Student: How does this 74-residue minibinder sit on its target, the CBM20 domain of AA13 family lytic polysaccharide monooxygenase A from Pyricularia oryzae?

Target: ATPAASVAVTFRSKTTTSVGQTVKIAGSIAQLGGWDASKAPALSASQYTSSNPLWTTTISLPAGATFEYKFIRVESSGAVTYESGANRVYTVPRDCAGTATVDTAWK

Starting design: SAEEDDEILNRKLIQMHAAAEEAKQAGSPHFARYHRIFKHYYRRFRRARENGDDDEMGELVAEFTAEQAEAESS

Predicted structure:
Amino acid sequence: ATPAASVAVTFRSKTTTSVGQTVKIAGSIAQLGGWDASKAPALSASQYTSSNPLWTTTISLPAGATFEYKFIRVESSGAVTYESGANRVYTVPRDCAGTATVDTAWK
Amino acid sequence: SAEEDDEILNRKLIQMHAAAEEAKQAGSPHFARYHRIFKHYYRRFRRARENGDDDEMGELVAEFTAEQAEAESS
């Protein structure tokens, strides 16, 4: 099978939040806003519960791309809080699946 | 119970806020409606919680649930 040019990558972050906070994904590639938090994709809380505080987004990314990213939390004040520690690194698969999932928890 | 109502409202508000932000980012015509629903219920939730108004908390659960269903269907 011919590998797809783009892969639908689902990013999952387990992050407990309070009302007024949202979660975004910022990263080095344009699709993640090029580290500009105002351009970073917002995550969905559609599956969020107190026992499973799941934030998700699905982003189409070029197969084989390697990039750095971090989840960010936008505070009710508008301030942006990044995950602690080193940036996460991901390489988009070059396979025929067409989809991929990245499971994380806020660190 | 009041504790159950608080949990339901907390979850619904987190979900609605995120939905409004997604809509804003996507340029969706739904943004204004989702944002209005979020602001309305968040304001009332904070006040009910501050005042210990358990009856209002129960009313908010019912009203918010109905309004969410209508917004999702349109």

Tutor: Every structure and binding outcome here comes from prediction, not measurement. The binder's first helix lies across a surface made mostly of loops. At its center, Ile14 meets target Ser18, Val19, Tyr48 and Trp55, while Ala18 rests against target Ala45 and Trp55. Binder Gln15 and Gln25 hydrogen-bond to the target's backbone, and Phe38 and Tyr42 of the second helix help enclose target Val19.

Student: The first round makes the changes Asn10→Gln and Lys12→Leu in the first helix. What happens?

Tutor: The modelled interaction gets slightly stronger, and this becomes the current lead. Asn10 only grazes target Val19, whereas the longer Gln10 settles against it. Position 12 has no lasting target contact with either side chain. The extra reach may explain the gain, but the changes come together.

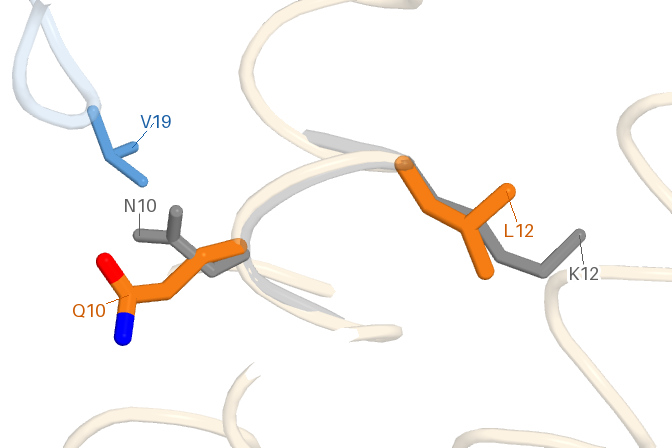
Asn10→Gln and Lys12→Leu are shown with target Val19, with old side chains gray, new ones orange and target residues blue. These views use one predicted model apiece and draw its polar contacts as dashes; the text counts only contacts that most of the models share.

Student: What about Arg11→Thr with His17→Tyr?

Tutor: The calculation has no real preference, so the lead stays. Thr11 keeps arginine's contact with target Tyr48 but not with Thr49. Tyr17 covers target Gly20 and Thr22 as histidine does, suggesting that either ring fits. Elsewhere, some contacts form and others lapse.

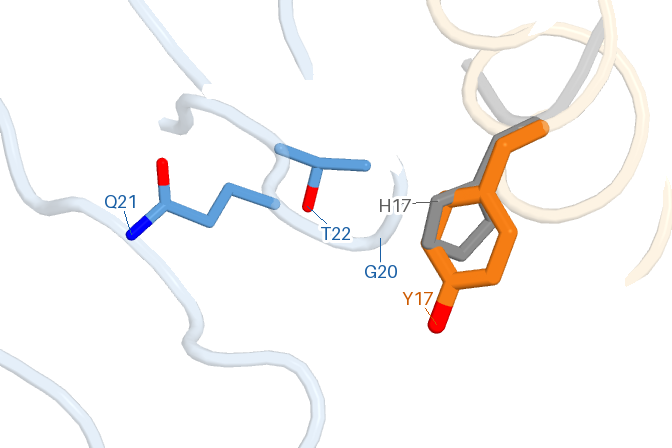
His17→Tyr is shown with target Gly20, Gln21 and Thr22.

Student: And Arg11→Leu, Ile14→Met and Tyr42→Met together?

Tutor: They are expected to hurt and are not kept. Both methionines touch the same target residues as their predecessors, but Leu11 loses target Thr49, and binder Gln15 loses its hydrogen bonds to the backbone of target Ala45, Ser46 and Tyr48. The new shapes may seat the helix differently, though no single change can be blamed.

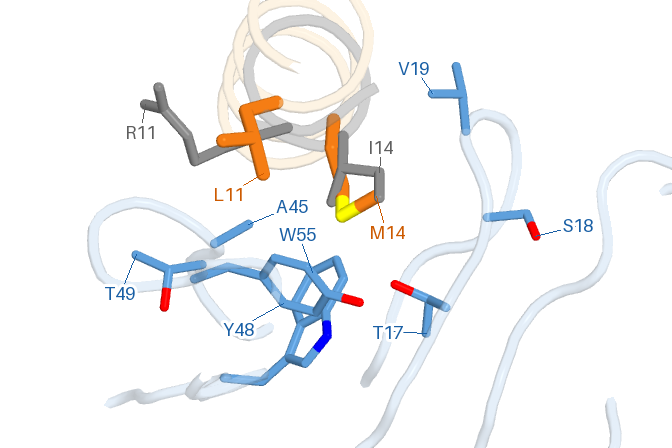
Ile14→Met and Arg11→Leu appear with target Val19, Tyr48, Thr49 and Trp55.

Student: How do Ala18→Ser, Glu22→Leu and Gln25→Ala fare?

Tutor: The modelled interaction is about unchanged, and the lead stands. Ser18 stays against target Trp55 and adds hydrogen bonds to the backbone of target Leu43 and Ala45. Leu22 trades target Leu43 for Ala42, while Ala25 gives up glutamine's backbone bonds. Gains and losses may cancel.

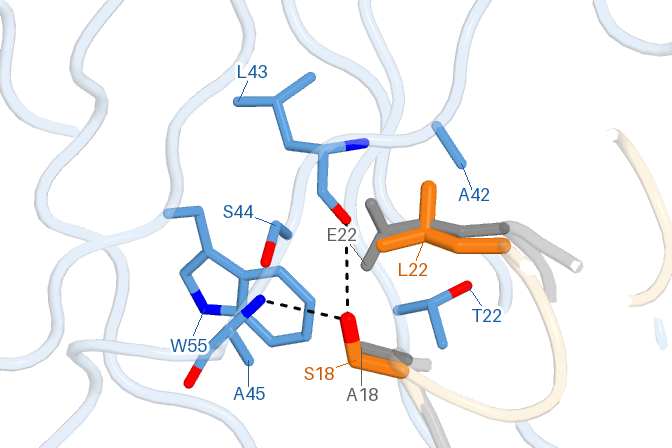
Ala18→Ser and Glu22→Leu are drawn with target Ala42 through Ala45 and Trp55.

Student: What comes of Arg11→Glu with Ile14→Asp?

Tutor: The pair is strongly disfavored by the calculation and is dropped. In the lead, Arg11 lies against target Tyr48 and Thr49, and Ile14 fills the central patch. The variant cannot be placed reliably, so its contacts are unknown. Burying a charged aspartate among target Val19, Tyr48 and Trp55 is a plausible cost, though this round does not isolate it.

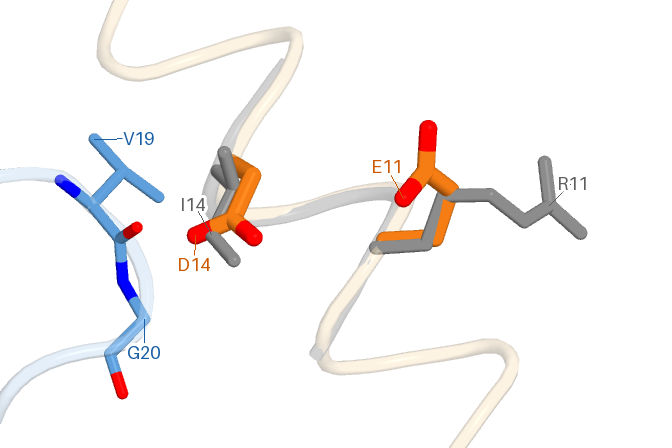
Ile14→Asp and Arg11→Glu are shown with target Val19 and Gly20, with the old binder laid onto the new pose.

Student: Suppose the changes are Gln15→Asn and His17→Asp?

Tutor: The modelled interaction gets much weaker, so neither is kept. Asn15 still touches target Ala45 but, a carbon shorter, makes none of glutamine's backbone hydrogen bonds. Asp17 keeps target Thr22 and loses Gly20. Shorter reach at 15, a carboxylate replacing the ring at 17, or both could be responsible. A new salt bridge from binder Glu21 to target Lys24 evidently does not compensate.

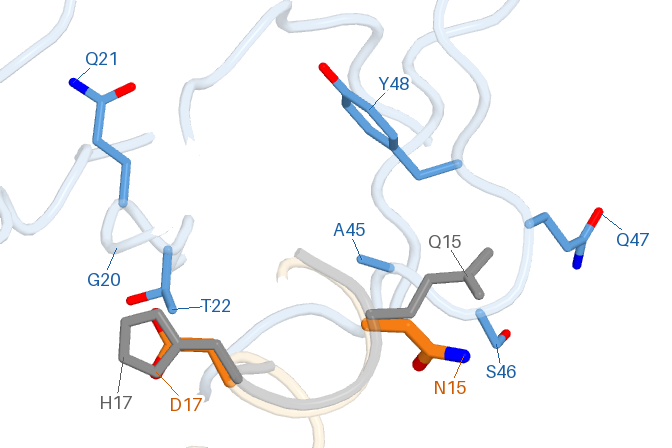
Gln15→Asn and His17→Asp appear with target Gly20 through Thr22 and Ala45 through Tyr48.

Student: What about Arg11→Trp and Gln25→Ile?

Tutor: They are computed to be highly unfavorable, and the lead holds. No trustworthy pose emerges, so new contacts cannot explain it. Isoleucine's side chain cannot reproduce the hydrogen bonds from Gln25 to target Ala40 and Ala42, and rigid tryptophan might fit poorly where arginine lies along target Tyr48 and Thr49.

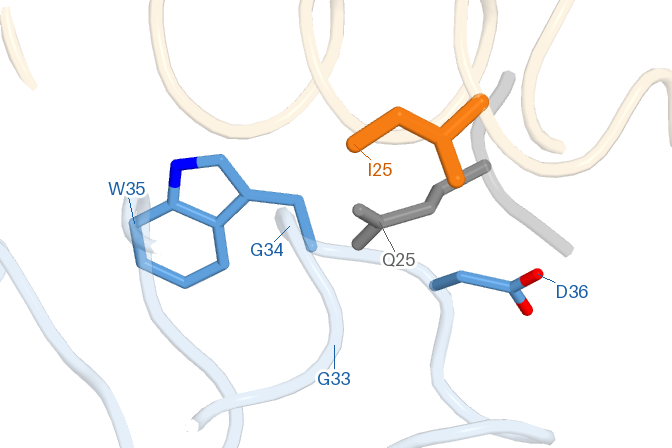
Gln25→Ile is shown with target Gly33 through Asp36, with the old binder superimposed on the new pose.

Student: And Gln25→Ala alone?

Tutor: It is computed to be roughly neutral and is not adopted. Alanine loses the hydrogen bonds to the backbone of target Ala40 and Ala42, along with the contact to Pro41. Binder Glu21 meanwhile comes against target Thr22, which might offset the loss.

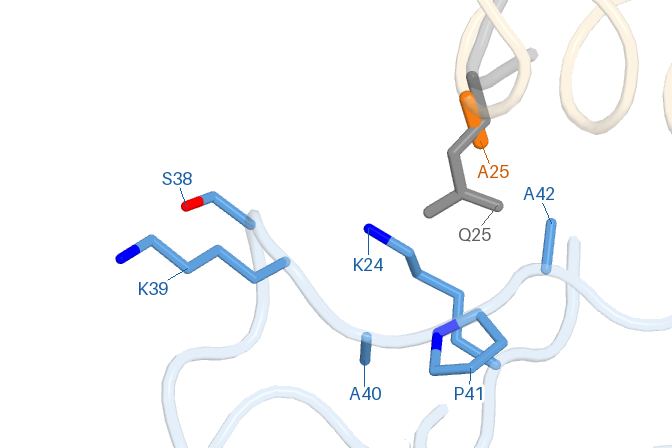
Gln25→Ala is drawn with target Ala40, Pro41 and Ala42.

Student: What does Glu22→Gln do?

Tutor: It is slightly favored by the calculation and joins the current lead. Gln22 retains glutamate's contacts with target Leu43 and Ser44, and also touches Ala42 and hydrogen-bonds to its backbone. An amide can donate a hydrogen bond where a carboxylate cannot, which may provide the small edge.

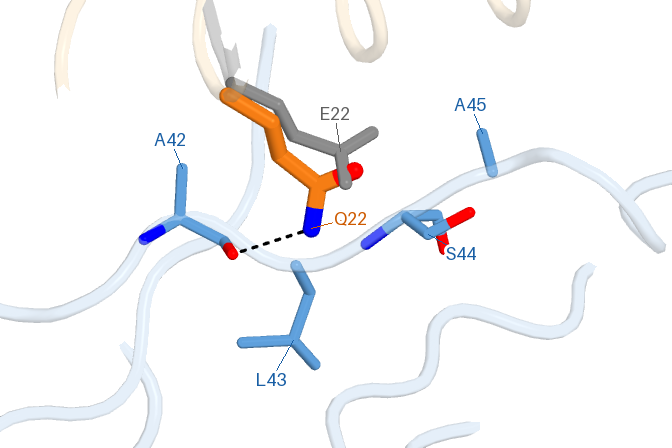
Glu22→Gln appears with target Ala42, Leu43 and Ser44.

Student: Next come Arg11→Glu, Leu12→Lys and Glu21→Met. What is the result?

Tutor: The modelled interaction gets stronger, and all three enter the current lead. Glu11 gives up target Tyr48, keeps Thr49, and hydrogen-bonds to the backbone and side chain of Ser50, which binder Glu7 also engages. A carboxylate suits such backbone NH and hydroxyl donors. Met21 lies against target Thr22, which Glu21 only brushes, and the restored Lys12 makes no lasting contact.

The credit cannot be divided. Still, Glu11 is accommodated here, which points to Ile14→Asp as the likelier problem in their earlier pairing.

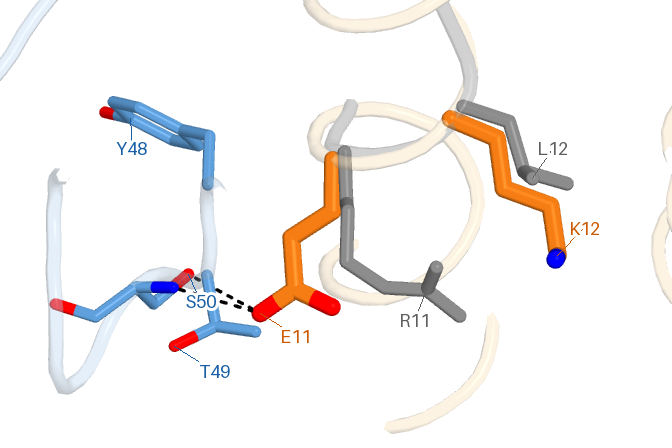
Arg11→Glu and Leu12→Lys are shown with target Tyr48, Thr49 and Ser50.

Student: How about Glu7→Ala, Glu11→Arg and Gln22→Leu?

Tutor: That set is disfavored by the calculation and is left behind. Ala7 and Arg11 lose the hydrogen bonds to target Ser50. Leu22 keeps glutamine's neighbors but not its bond to target Ala42. The lost polar contacts probably matter, even though binder Gln15 regains some backbone bonds.

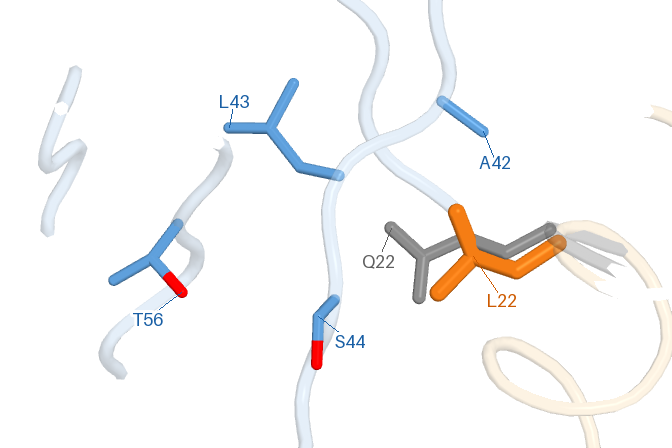
Gln22→Leu is drawn with target Ala42, Leu43 and Ser44.

Student: What happens with His35→Met, in the second helix?

Tutor: The modelled interaction holds about level, so the lead is unchanged. Neither side chain has a persistent contact with the target.

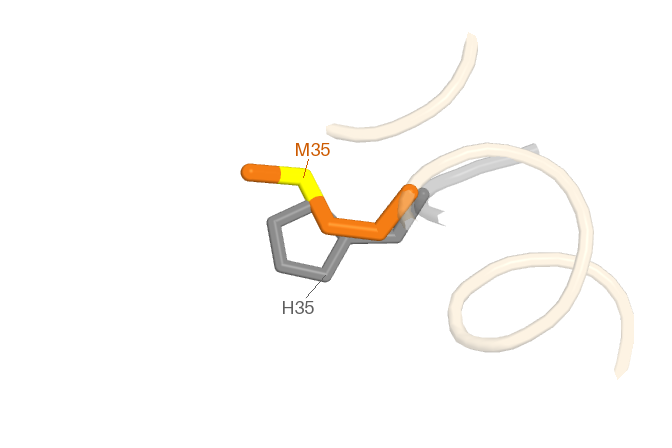
His35→Met is shown with no target residue close enough to draw.

Student: And Gln10→Tyr with Ala18→Tyr?

Tutor: These are expected to hurt greatly and are discarded. In the lead, Gln10 touches target Val19, and Ala18 sits against target Ala45 and Trp55. The variant's placement is too uncertain to read. A large ring probably does not fit where alanine and serine do, but Tyr10 could also contribute.

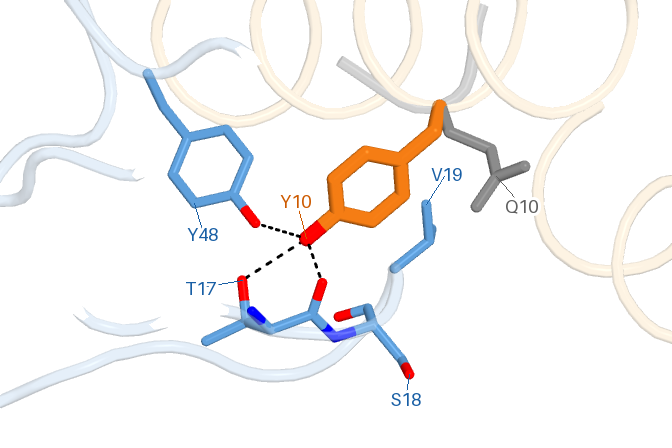
Gln10→Tyr appears with target Thr17, Ser18, Val19 and Tyr48.

Student: What if position 22 goes back, with Gln22→Glu?

Tutor: The calculation finds little difference, and Gln22 stays. Glutamate keeps target Ser44 but loses Leu43 and the bond to Ala42. Taken with the slight gain earlier, this suggests that any preference for glutamine is marginal.

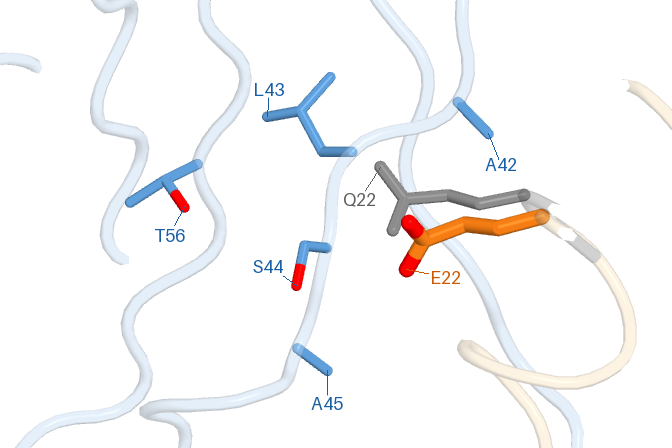
Gln22→Glu is shown with target Ala42 through Ala45.

Student: What about Ser74→Gln, at the binder's C-terminus?

Tutor: It is expected neither to help nor to hurt, and is not carried forward. This loop position does not consistently touch the target as either residue.

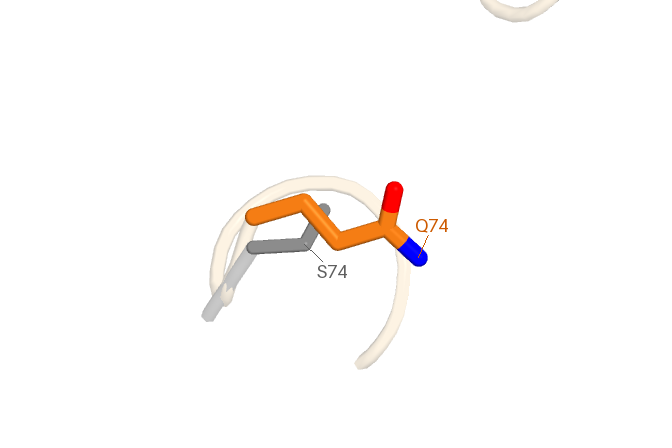
Ser74→Gln appears with no target residue near enough to include.

Student: How do Lys12→Arg, Gln22→Glu and Glu59→Arg do together?

Tutor: They are computed to be unfavorable, so the lead remains. Glu22 again loses target Ala42, while position 12 and position 59, in the third helix, have no stable target contact before or after. Since Gln22→Glu alone is about neutral, the arginines or the combination seem responsible, but the contacts do not show how.

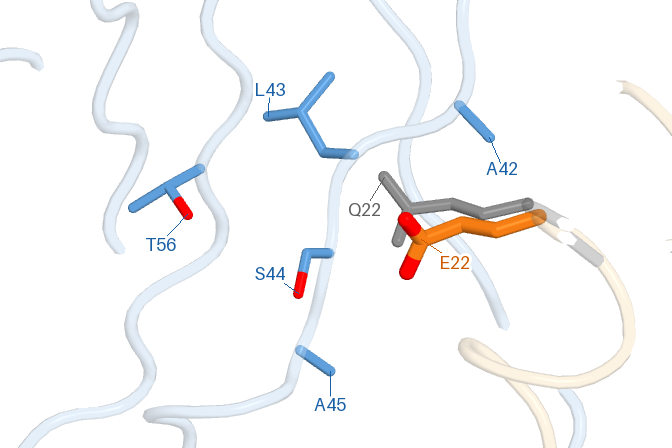
Gln22→Glu is drawn with target Ala42, Leu43, Ser44 and Thr56.

Student: And Glu11→Arg, Met21→Glu and Glu59→Arg?

Tutor: The modelled interaction gets weaker, and none is kept. Arg11 regains target Tyr48, but both it and binder Glu7 lack the bonds to target Ser50. Glu21 touches target Ala42 instead of Thr22, and Arg59 stays out of the interface. This fits a role for Glu11 or Met21, although Arg59 also appears in the previous round and may carry its own cost.

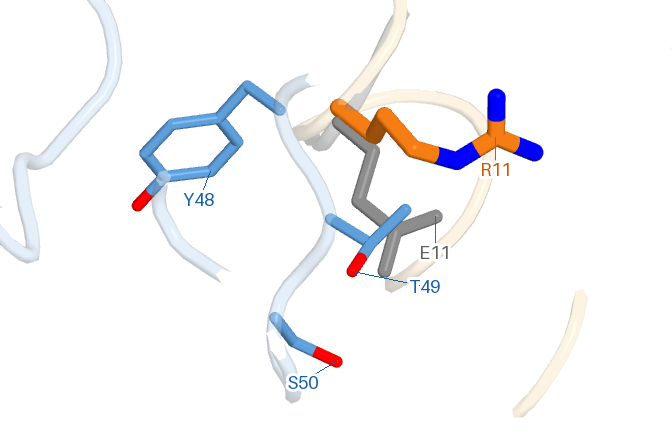
Glu11→Arg appears with target Tyr48, Thr49 and Ser50.

Student: What does Gln25→Ala do on the current lead?

Tutor: Here it is expected to hurt, so Gln25 stays. Alanine again loses target Pro41 and the backbone bonds to Ala40 and Ala42. On the earlier lead, where the change is about neutral, binder Glu21 picks up a contact with target Thr22. Met21 already has that contact, so perhaps no such compensation is available. The same change can fare differently as its neighbors change.

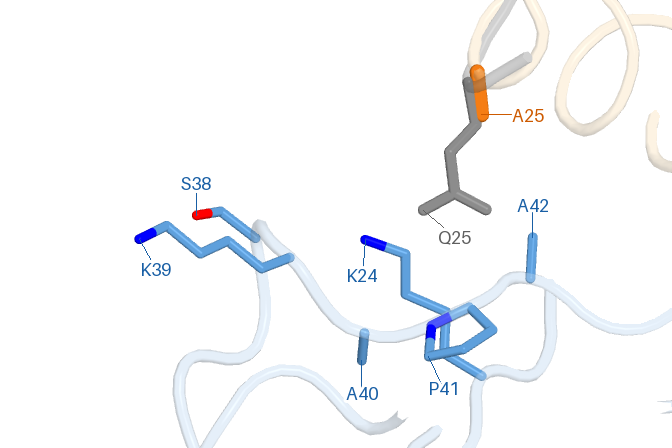
Gln25→Ala is shown with target Lys24 and Ser38 through Ala42.

Student: Which design comes out best overall?

Tutor: The lead from round ten, which the calculation favors over the start by a wide margin. It carries Asn10→Gln, Arg11→Glu, Glu21→Met and Glu22→Gln.

Its sequence is: SAEEDDEILQEKLIQMHAAAMQAKQAGSPHFARYHRIFKHYYRRFRRARENGDDDEMGELVAEFTAEQAEAESS

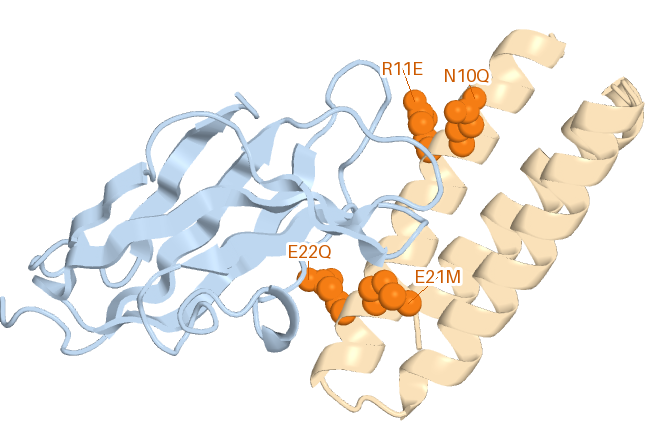
The final complex shows the target in pale blue and the binder in pale orange, with side chains that differ from the start as orange spheres.

Student: So what does this target want from a binder?

Tutor: The predictions favor a helix with a snug nonpolar center and hydrogen bonds to the surrounding loops. At the center, that means isoleucine at binder position 14 and a small residue at 18, both against target Trp55. Binder Gln10, Leu13, Phe38 and Tyr42 surround target Val19, while a ring at 17 and methionine at 21 cover target Thr22.

Around that center, they favor glutamates at 7 and 11 facing target Ser50, and glutamines at 15 and 25 that reach the target's backbone. The value of Gln25 depends on the rest of the design, and glutamine at 22 offers a slight edge at most.

The predictions argue against charge at 14, bulk at 18, shortening 15 and 17 together, and giving up the bonds to target Ser50. Those warnings come from combined changes, so each is an inference about the position involved.